User: The target is an L,D-transpeptidase from Bacillota.

Target sequence: MYRPQTWSYAPNLGRIVIDIPTKILTFYYSGRVYGPYPVALGKPSTPTPAGNWTIVEKDPNPWWEVLGSRWMGLDVPWGDYGIHGTNAPWSIGHYVSNGCIRMHNADVETICPLVVLGTPVDIQGRYPAYRYRR

Starting minibinder: MSDEEEFHDLVEELARLVHVASRAPELVTDAAAEEIRRSARRLRAHMRRTGISSDSAERLLEAAERLLRAHDQ

Here is the predicted structure of the unmutated complex.
């Protein structure tokens, strides 16, 4: 019996976009927009690395409580950065981490099942100017 | 407050390093092991200085020590 090839042969990788100035993560997948989600980002002295990265690891049940309910690792060549949940939800919306991207557990639980190895992660923008005028 | 936030940050740093290393302990490089060692020292020093600790931080330090012992063999 002959079956025609399905019209959906390319993997749908989606795209994660993280905007440093606004501390917002948005996930675009299958024509839908997930988010905007508030995140915590690295301190200016230990910044979240701007660039175009890729998801290379997923753990739907990380062992360590501080990583929250999900871990998604990035291919940043100089460090082991990731997008993960948190047990410190009060930190969300602030530049307070050592560079990883923290999400509320509910938010990372929403997107993690749809994110795949190979999903692009675009971290864009600059940290806000440090100086203030009187 | 700032000590508690720093504690959380140090625990998170070590947790991500241990998490990645634990996936393939036999492939841990000397550079990765040194990063784990340095992170563990900073967490221990903070705990001694501030008196802040947790059961999960103690378990994390124990896991880091196991990884380092295995690497050093």
């Amino acid at each position: 019996m002959y079956r025609p090839q399905t019209w959906s042969y390319a993997p749908n990788l989606g795209r994660i976009v993280i905007d440093i100035p606004t501390k917002i993560l948005t996930f675009y997948y299958s024509g839908r927009v997930y988010g905007p989600y508030p995140v915590a980002l690295g301190k200016p002295s230990t910044p979240t690395p701007a660039g175009n990265w890729t998801i290379v690891e997923k753990d739907p049940n990380p062992w360590w409580e501080v990583l929250g309910s999900r871990w998604m690792g990035l291919d940043v060549p100089w460090g082991d950065y990731g997008i993960h949940g948190t047990n410190a939800p009060w930190s969300i919306g602030h530049y307070v981490s050592n560079g990883c991207i923290r999400m509320h557990n509910a938010d990372v639980e929403t997107i993690c099942p749809l994110v795949v190895l190979g999903t692009p992660v675009d971290i864009q923008g600059r940290y806000p100017a440090y100086r203030y005028r009187r | 407050m700032s000590d508690e936030e720093e504690f959380h940050d140090l625990v998170e740093e070590l947790a991500r390093l241990v998490h990645v290393a634990s996936r393939a302990p036999e492939l841990v490089t000397d550079a990765a092991a040194e990063e784990i060692r340095r992170s563990a020292r900073r967490l221990r020093a903070h705990m001694r200085r501030t008196g802040i600790s947790s059961d999960s931080a103690e378990r994390l330090l124990e896991a880091a020590e196991r990884l380092l012992r295995a690497h050093d063999q």

All structures and effects on binding here are computed, and none has been tested experimentally.

The first trial combines H8T and L60M. Binder His8 touches target Val66 and Ala88 and hydrogen-bonds to Asn87, while binder Leu60 rests on target Trp64. What happens?

Advisor: Predicted affinity is far lower, with no reliable bound arrangement. The shorter threonine may fall short of histidine's partners, but either mutation could be responsible. The start remains the parent, the design that mutations build on.

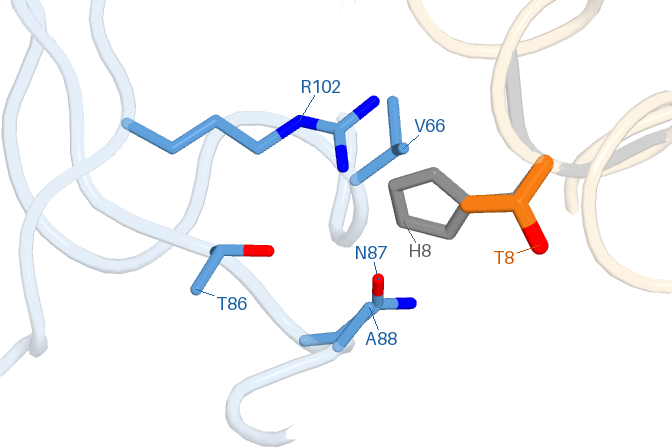
H8T overlaid on the parent's pose near target Val66, Asn87 and Ala88, with the old side chain gray, the new orange and the target blue. Here and below, any dashes link polar atoms that lie close in one sampled model; some don't hold up in repeat predictions, and the text doesn't count them.

User: What about H19R with S56R? Binder His19 hydrogen-bonds to target Glu57 and touches Asp59, Leu67 and Trp71; binder Ser56 grazes target Trp64 and Glu65.

Advisor: They are expected to reduce affinity sharply, and the binder's placement becomes uncertain. Despite the acidic neighbors, arginine may fit poorly at one or both sites.

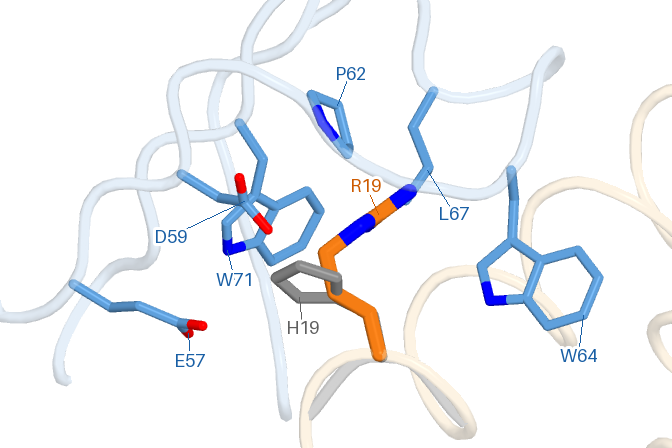
H19R overlaid on the parent's pose, with target Glu57, Asp59, Leu67 and Trp71.

User: And R23K with S56E? Binder Arg23 forms salt bridges with target Glu57 and Asp59 and hydrogen-bonds to the Lys58 backbone; binder Ser56 has only its glancing contacts.

Advisor: Predicted affinity is far higher, and this becomes the parent. Lys23 keeps both salt bridges. Glu56 lies against target Trp64, Glu65 and Val66, hydrogen-bonding to the backbone of the latter two, and binder Arg59 now meets Trp64. Those bonds plausibly outweigh repulsion from Glu65, though neither mutation is tested alone.

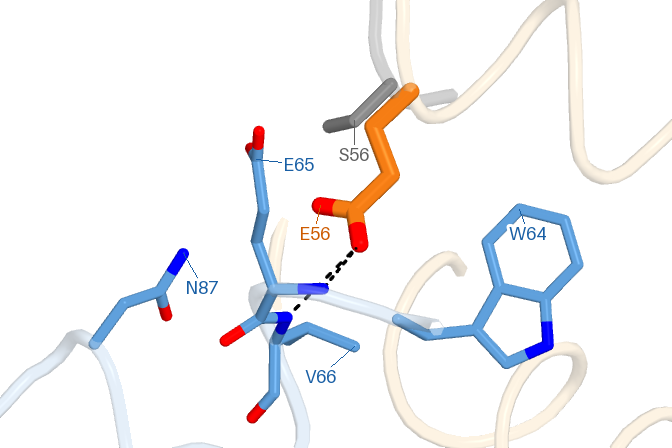
S56E beside target Trp64, Glu65 and Val66.

User: How do V11R and E12Q fare? Both original residues touch target Val66, and Glu12 also contacts target His84 and pairs with Arg102.

Advisor: Predicted affinity is much lower, and no dependable complex emerges. Removing an acid while adding a positive charge probably suits the area around target Arg102 poorly.

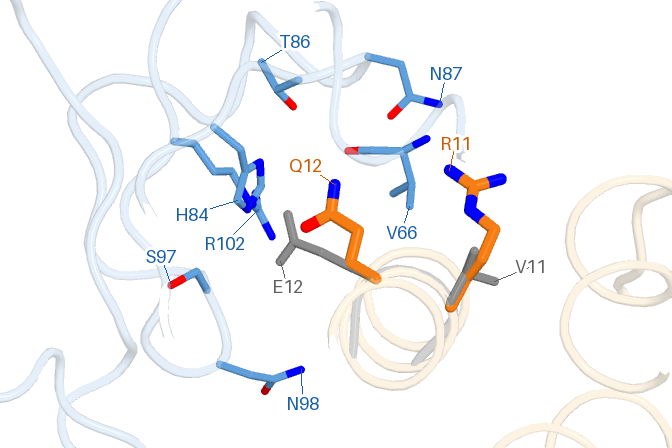
V11R and E12Q overlaid on the parent's pose, with target Val66, His84 and Arg102.

User: What of E56H with L60R? Binder Glu56 holds the target backbone at Glu65 and Val66, and binder Leu60 touches target Trp64.

Advisor: The pair is expected to reduce affinity greatly, leaving the binding mode unresolved. Histidine may not reproduce the backbone bonds, and arginine puts charge into a hydrophobic contact.

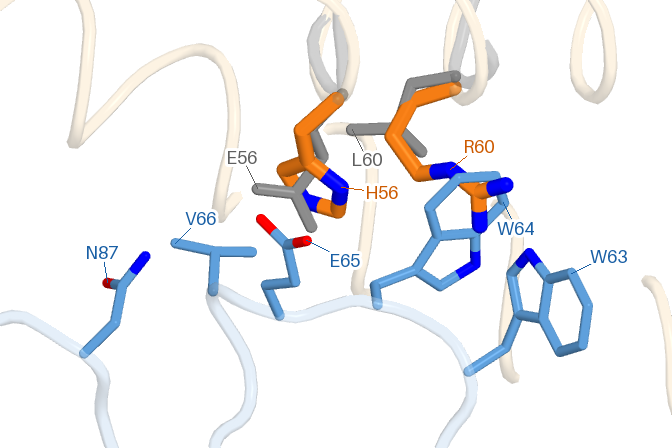
E56H and L60R overlaid on the parent's pose, with target Trp64, Glu65 and Val66.

User: Suppose E56H comes with V18W instead, replacing a valine that touches target Trp64?

Advisor: Again predicted affinity is far lower, without a trustworthy pose. Losing binder Glu56 is the shared suspect, although tryptophan could also crowd target Trp64.

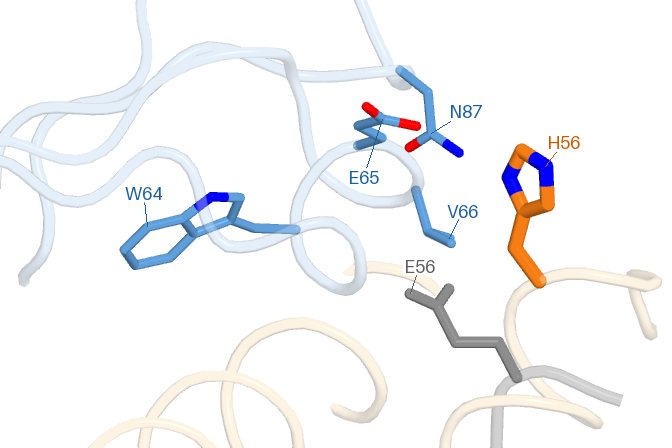
E56H near target Trp64, Glu65 and Val66.

User: H19A with E56M replaces the binder's hydrogen-bonding partners for target Glu57 and the Glu65–Val66 backbone. What follows?

Advisor: Much lower predicted affinity, and no settled position for the binder. Neither new side chain can supply the same polar bonds, which may explain it.

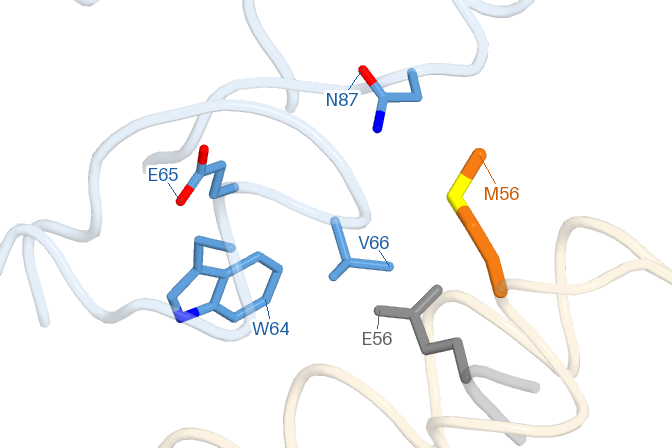
E56M alongside target Trp64, Glu65 and Val66.

User: And M1V with K23A? Binder Met1, in a loop, brushes target Lys43; binder Lys23 pairs with target Glu57 and Asp59.

Advisor: Predicted affinity is lower. Val1 makes no lasting contact, and Ala23 hardly reaches target Glu57. The lost salt bridges are the likelier cause, at least with the neighboring binder residues unchanged.

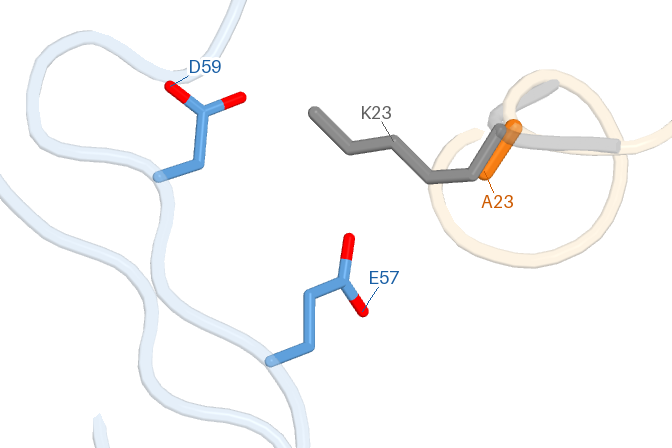
K23A facing target Glu57 and Asp59.

User: What about K23R with E56L, changing that salt-bridging lysine and the backbone-binding glutamate?

Advisor: This is expected to reduce affinity substantially, and the modeled pose is unreliable. Arginine keeps the charge, whereas leucine's side chain cannot hydrogen-bond, so suspicion leans toward E56L.

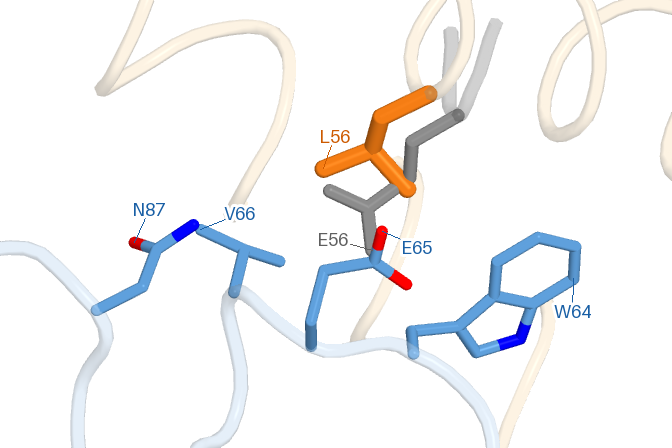
E56L next to target Trp64, Glu65 and Val66.

User: How about E12Y with E13I? Binder Glu12 pairs with target Arg102 beside Val66 and His84; binder Glu13 skims target Asn98.

Advisor: Predicted affinity is far lower, with no clear docking arrangement. As with glutamine at binder position 12, the missing negative charge is a plausible but unisolated cause.

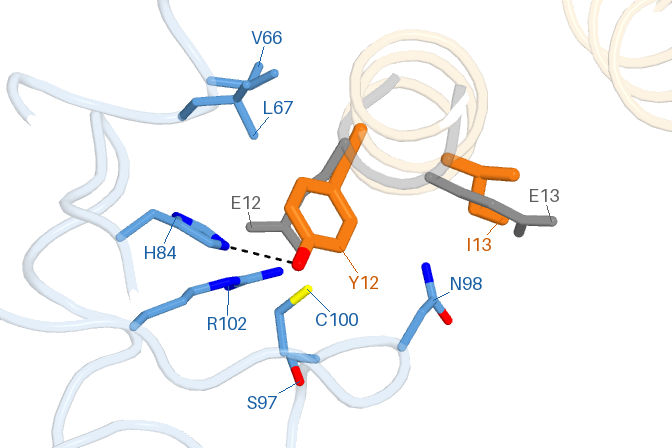
E12Y and E13I near target His84, Asn98 and Arg102.

User: What do A15G and R16A do? Binder Ala15 sits against target Trp64 and Leu67; binder Arg16 touches target Trp71 and hydrogen-bonds to the Asp80 backbone.

Advisor: They are expected to reduce affinity greatly. Gly15 makes only faint contact, and Ala16 retains target Trp71 but loses the hydrogen bond. New contacts elsewhere, including binder Leu17 with target Asp80, do not compensate. Glycine may cost both packing and stability in the first helix.

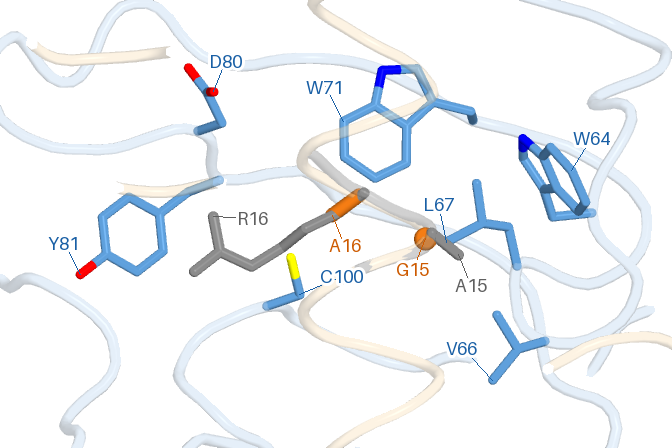
A15G and R16A with target Trp64, Leu67, Trp71 and Asp80.

User: And R16A with E35R? Binder Glu35, on the second helix, lies near the similarly charged target Asp80.

Advisor: Predicted affinity is higher, and both mutations enter the parent. Ala16 still touches target Trp71, while Arg35 meets target Gly79 and forms a salt bridge with Asp80. Turning repulsion into attraction probably helps. The result also points toward Gly15 in the previous trial, unless Arg35 masks a cost of Ala16.

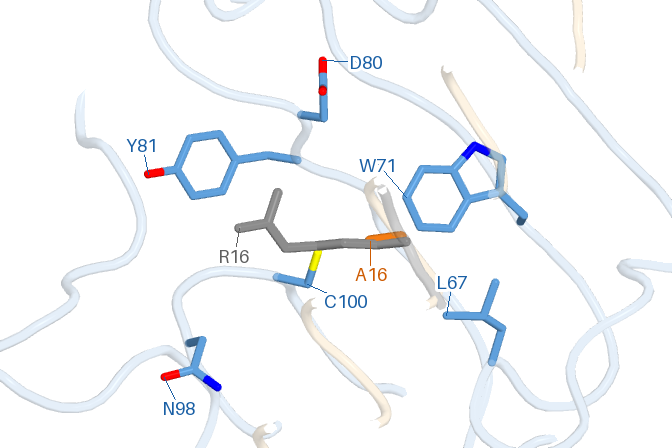
R16A near target Leu67, Trp71 and Asp80.

User: A15R and L60V both change residues that touch target Trp64. How do they compare?

Advisor: Predicted affinity is much lower than the parent's, and the binder cannot be placed with confidence. Arginine probably overfills alanine's space, while valine may lack leucine's reach.

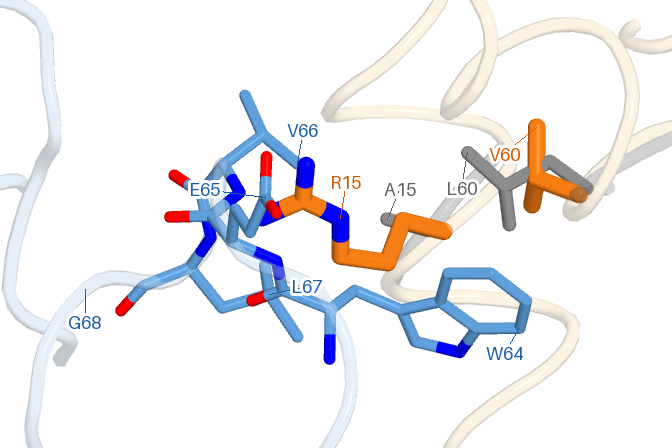
A15R and L60V overlaid on the parent's pose, with target Trp64, Val66 and Leu67.

User: What about H8F with H19N? These histidines hydrogen-bond to target Asn87 and Glu57, respectively.

Advisor: Together they are expected to reduce affinity sharply. Phe8 touches target Val66, Ala88 and Arg102, and Asn19 touches target Trp64 and Leu67. Both hydrogen bonds disappear, as does position 19's packing against target Trp71; the combined losses may be responsible.

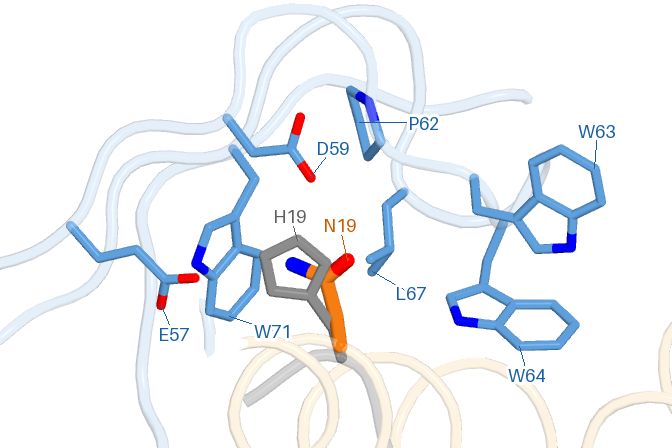
H19N among target Glu57, Trp64, Leu67 and Trp71.

User: And V11F with E56V? Binder Val11 contacts target Val66, and binder Glu56 bonds to the target backbone there.

Advisor: Far lower predicted affinity, with no convincing complex. Valine cannot replace glutamate's hydrogen bonds, and phenylalanine may be too large for its site.

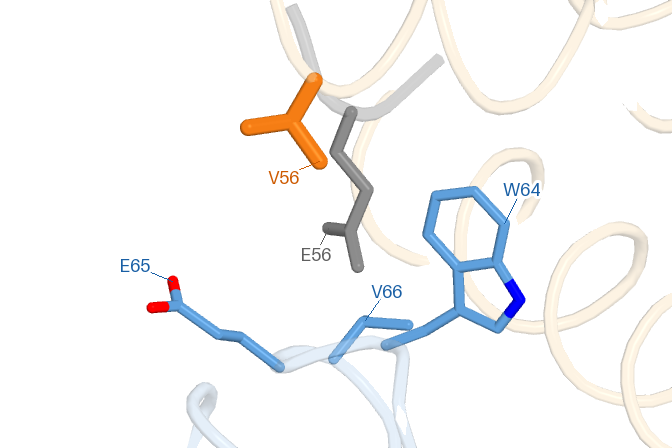
E56V beside target Trp64, Glu65 and Val66.

User: How do D9S and L17R fare? Binder Asp9 pairs with target Arg102 and bonds through its own backbone to target Asn98; binder Leu17 touches target Asp80.

Advisor: They are expected to enhance affinity, and both carry forward. Ser9 keeps the Asn98 bond and hydrogen-bonds to target Arg102 and the Val96 backbone. Arg17 adds a salt bridge to target Asp80. Binder Glu6 and Glu12 gain bonds to target Lys43 and His84, respectively, while binder Glu13 loses one to target Asn98. The richer polar network likely helps, though neither mutation earns sole credit.

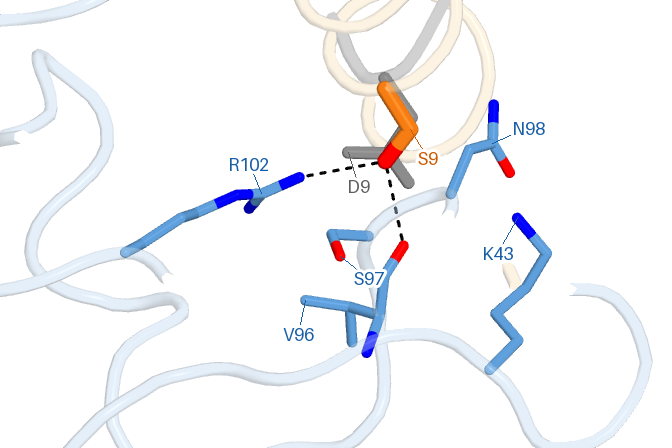
D9S with target Lys43, Val96, Asn98 and Arg102.

User: What of K23R with L60F? The lysine pairs with target Glu57 and Asp59, and the leucine touches target Trp64.

Advisor: Predicted affinity is much lower. Arg23 keeps both salt bridges, and Phe60 contacts target Trp64 and Val66, but binder Ala15, Arg59 and Ala63 all lose Trp64. The larger ring may disrupt the fit around that tryptophan, although Arg23 could contribute.

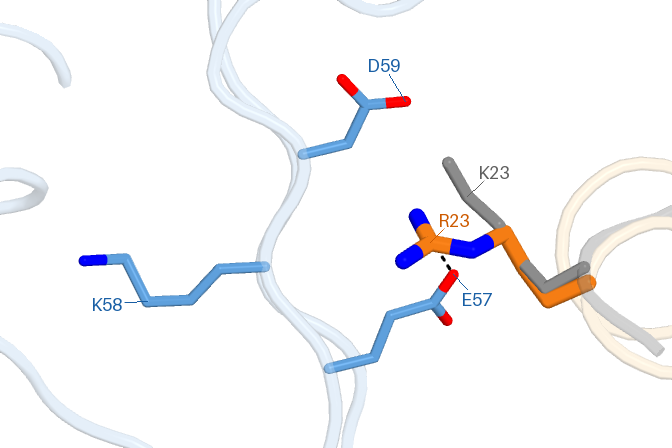
K23R facing target Glu57, Lys58 and Asp59.

User: And H19L with K23A? Binder His19 now hydrogen-bonds to target Glu57 and Trp71, beside the salt bridges of binder Lys23.

Advisor: Predicted affinity is about the same, so the parent stays. Leu19 nestles against target Pro62, Leu67 and Trp71, while Ala23 scarcely meets target Glu57. Hydrophobic packing may offset the lost polar contacts, which would explain why K23A is tolerated here.

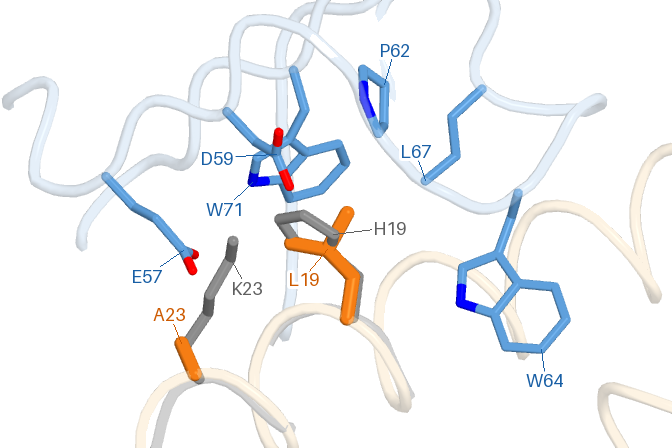
H19L and K23A with target Glu57, Pro62, Leu67 and Trp71.

User: What about V18M with R59M? Both original residues lean on target Trp64.

Advisor: Expected affinity is essentially unchanged, and the parent is kept. Met59 preserves the contact, while Met18 only grazes the ring. Binder position 59 may need its aliphatic length more than its charge.

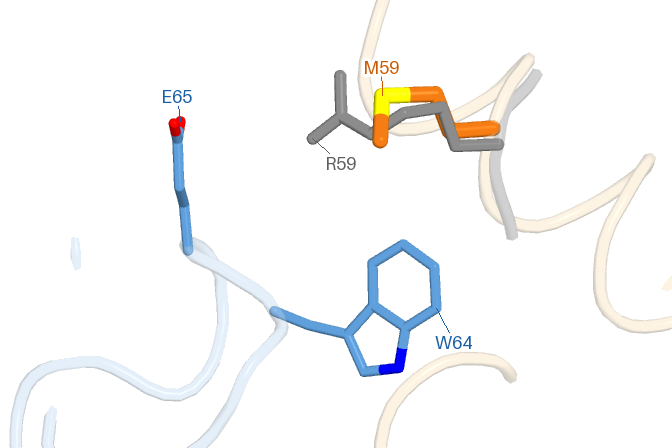
R59M beside target Trp64 and Glu65.

User: Which design ranks highest overall?

Advisor: The one carrying D9S, R16A, L17R, R23K, E35R and S56E. Its predicted affinity is far higher than the start's, and its interface is modeled with confidence.

Final sequence: MSDEEEFHSLVEELAARVHVASKAPELVTDAAAERIRRSARRLRAHMRRTGISSDEAERLLEAAERLLRAHDQ

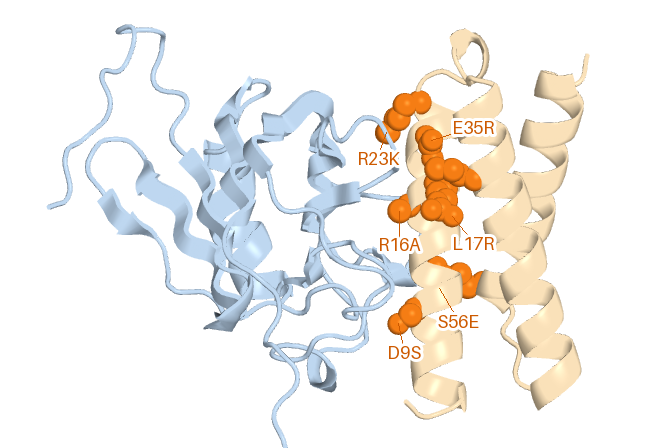
The whole final complex, with the target pale blue, the binder pale orange and side chains that differ from the start as orange spheres.

User: What does this target want from a binder?

Advisor: Since the mutations come in pairs, individual preferences are inferences. The predictions favor glutamate at binder position 56, bonding to the target backbone at Glu65 and Val66; every variant replacing it has far lower predicted affinity. They also favor modest hydrophobic side chains, binder Val11, Ala15 and Leu60, around target Trp64, Val66 and Leu67.

Elsewhere they favor complementary charges: binder Glu12 against target Arg102, binder Arg17 and Arg35 against target Asp80, and binder Lys23 against target Glu57 and Asp59. Binder His8, Ser9 and His19 supply hydrogen bonds, although Leu19 with Ala23 appears to serve about as well as His19 with Lys23. Binder positions 18 and 59 tolerate methionine.

In the binder, the predictions argue against removing the acids at 12 and 56, putting glycine or arginine at 15, or placing aromatic or charged side chains at 11 and 60.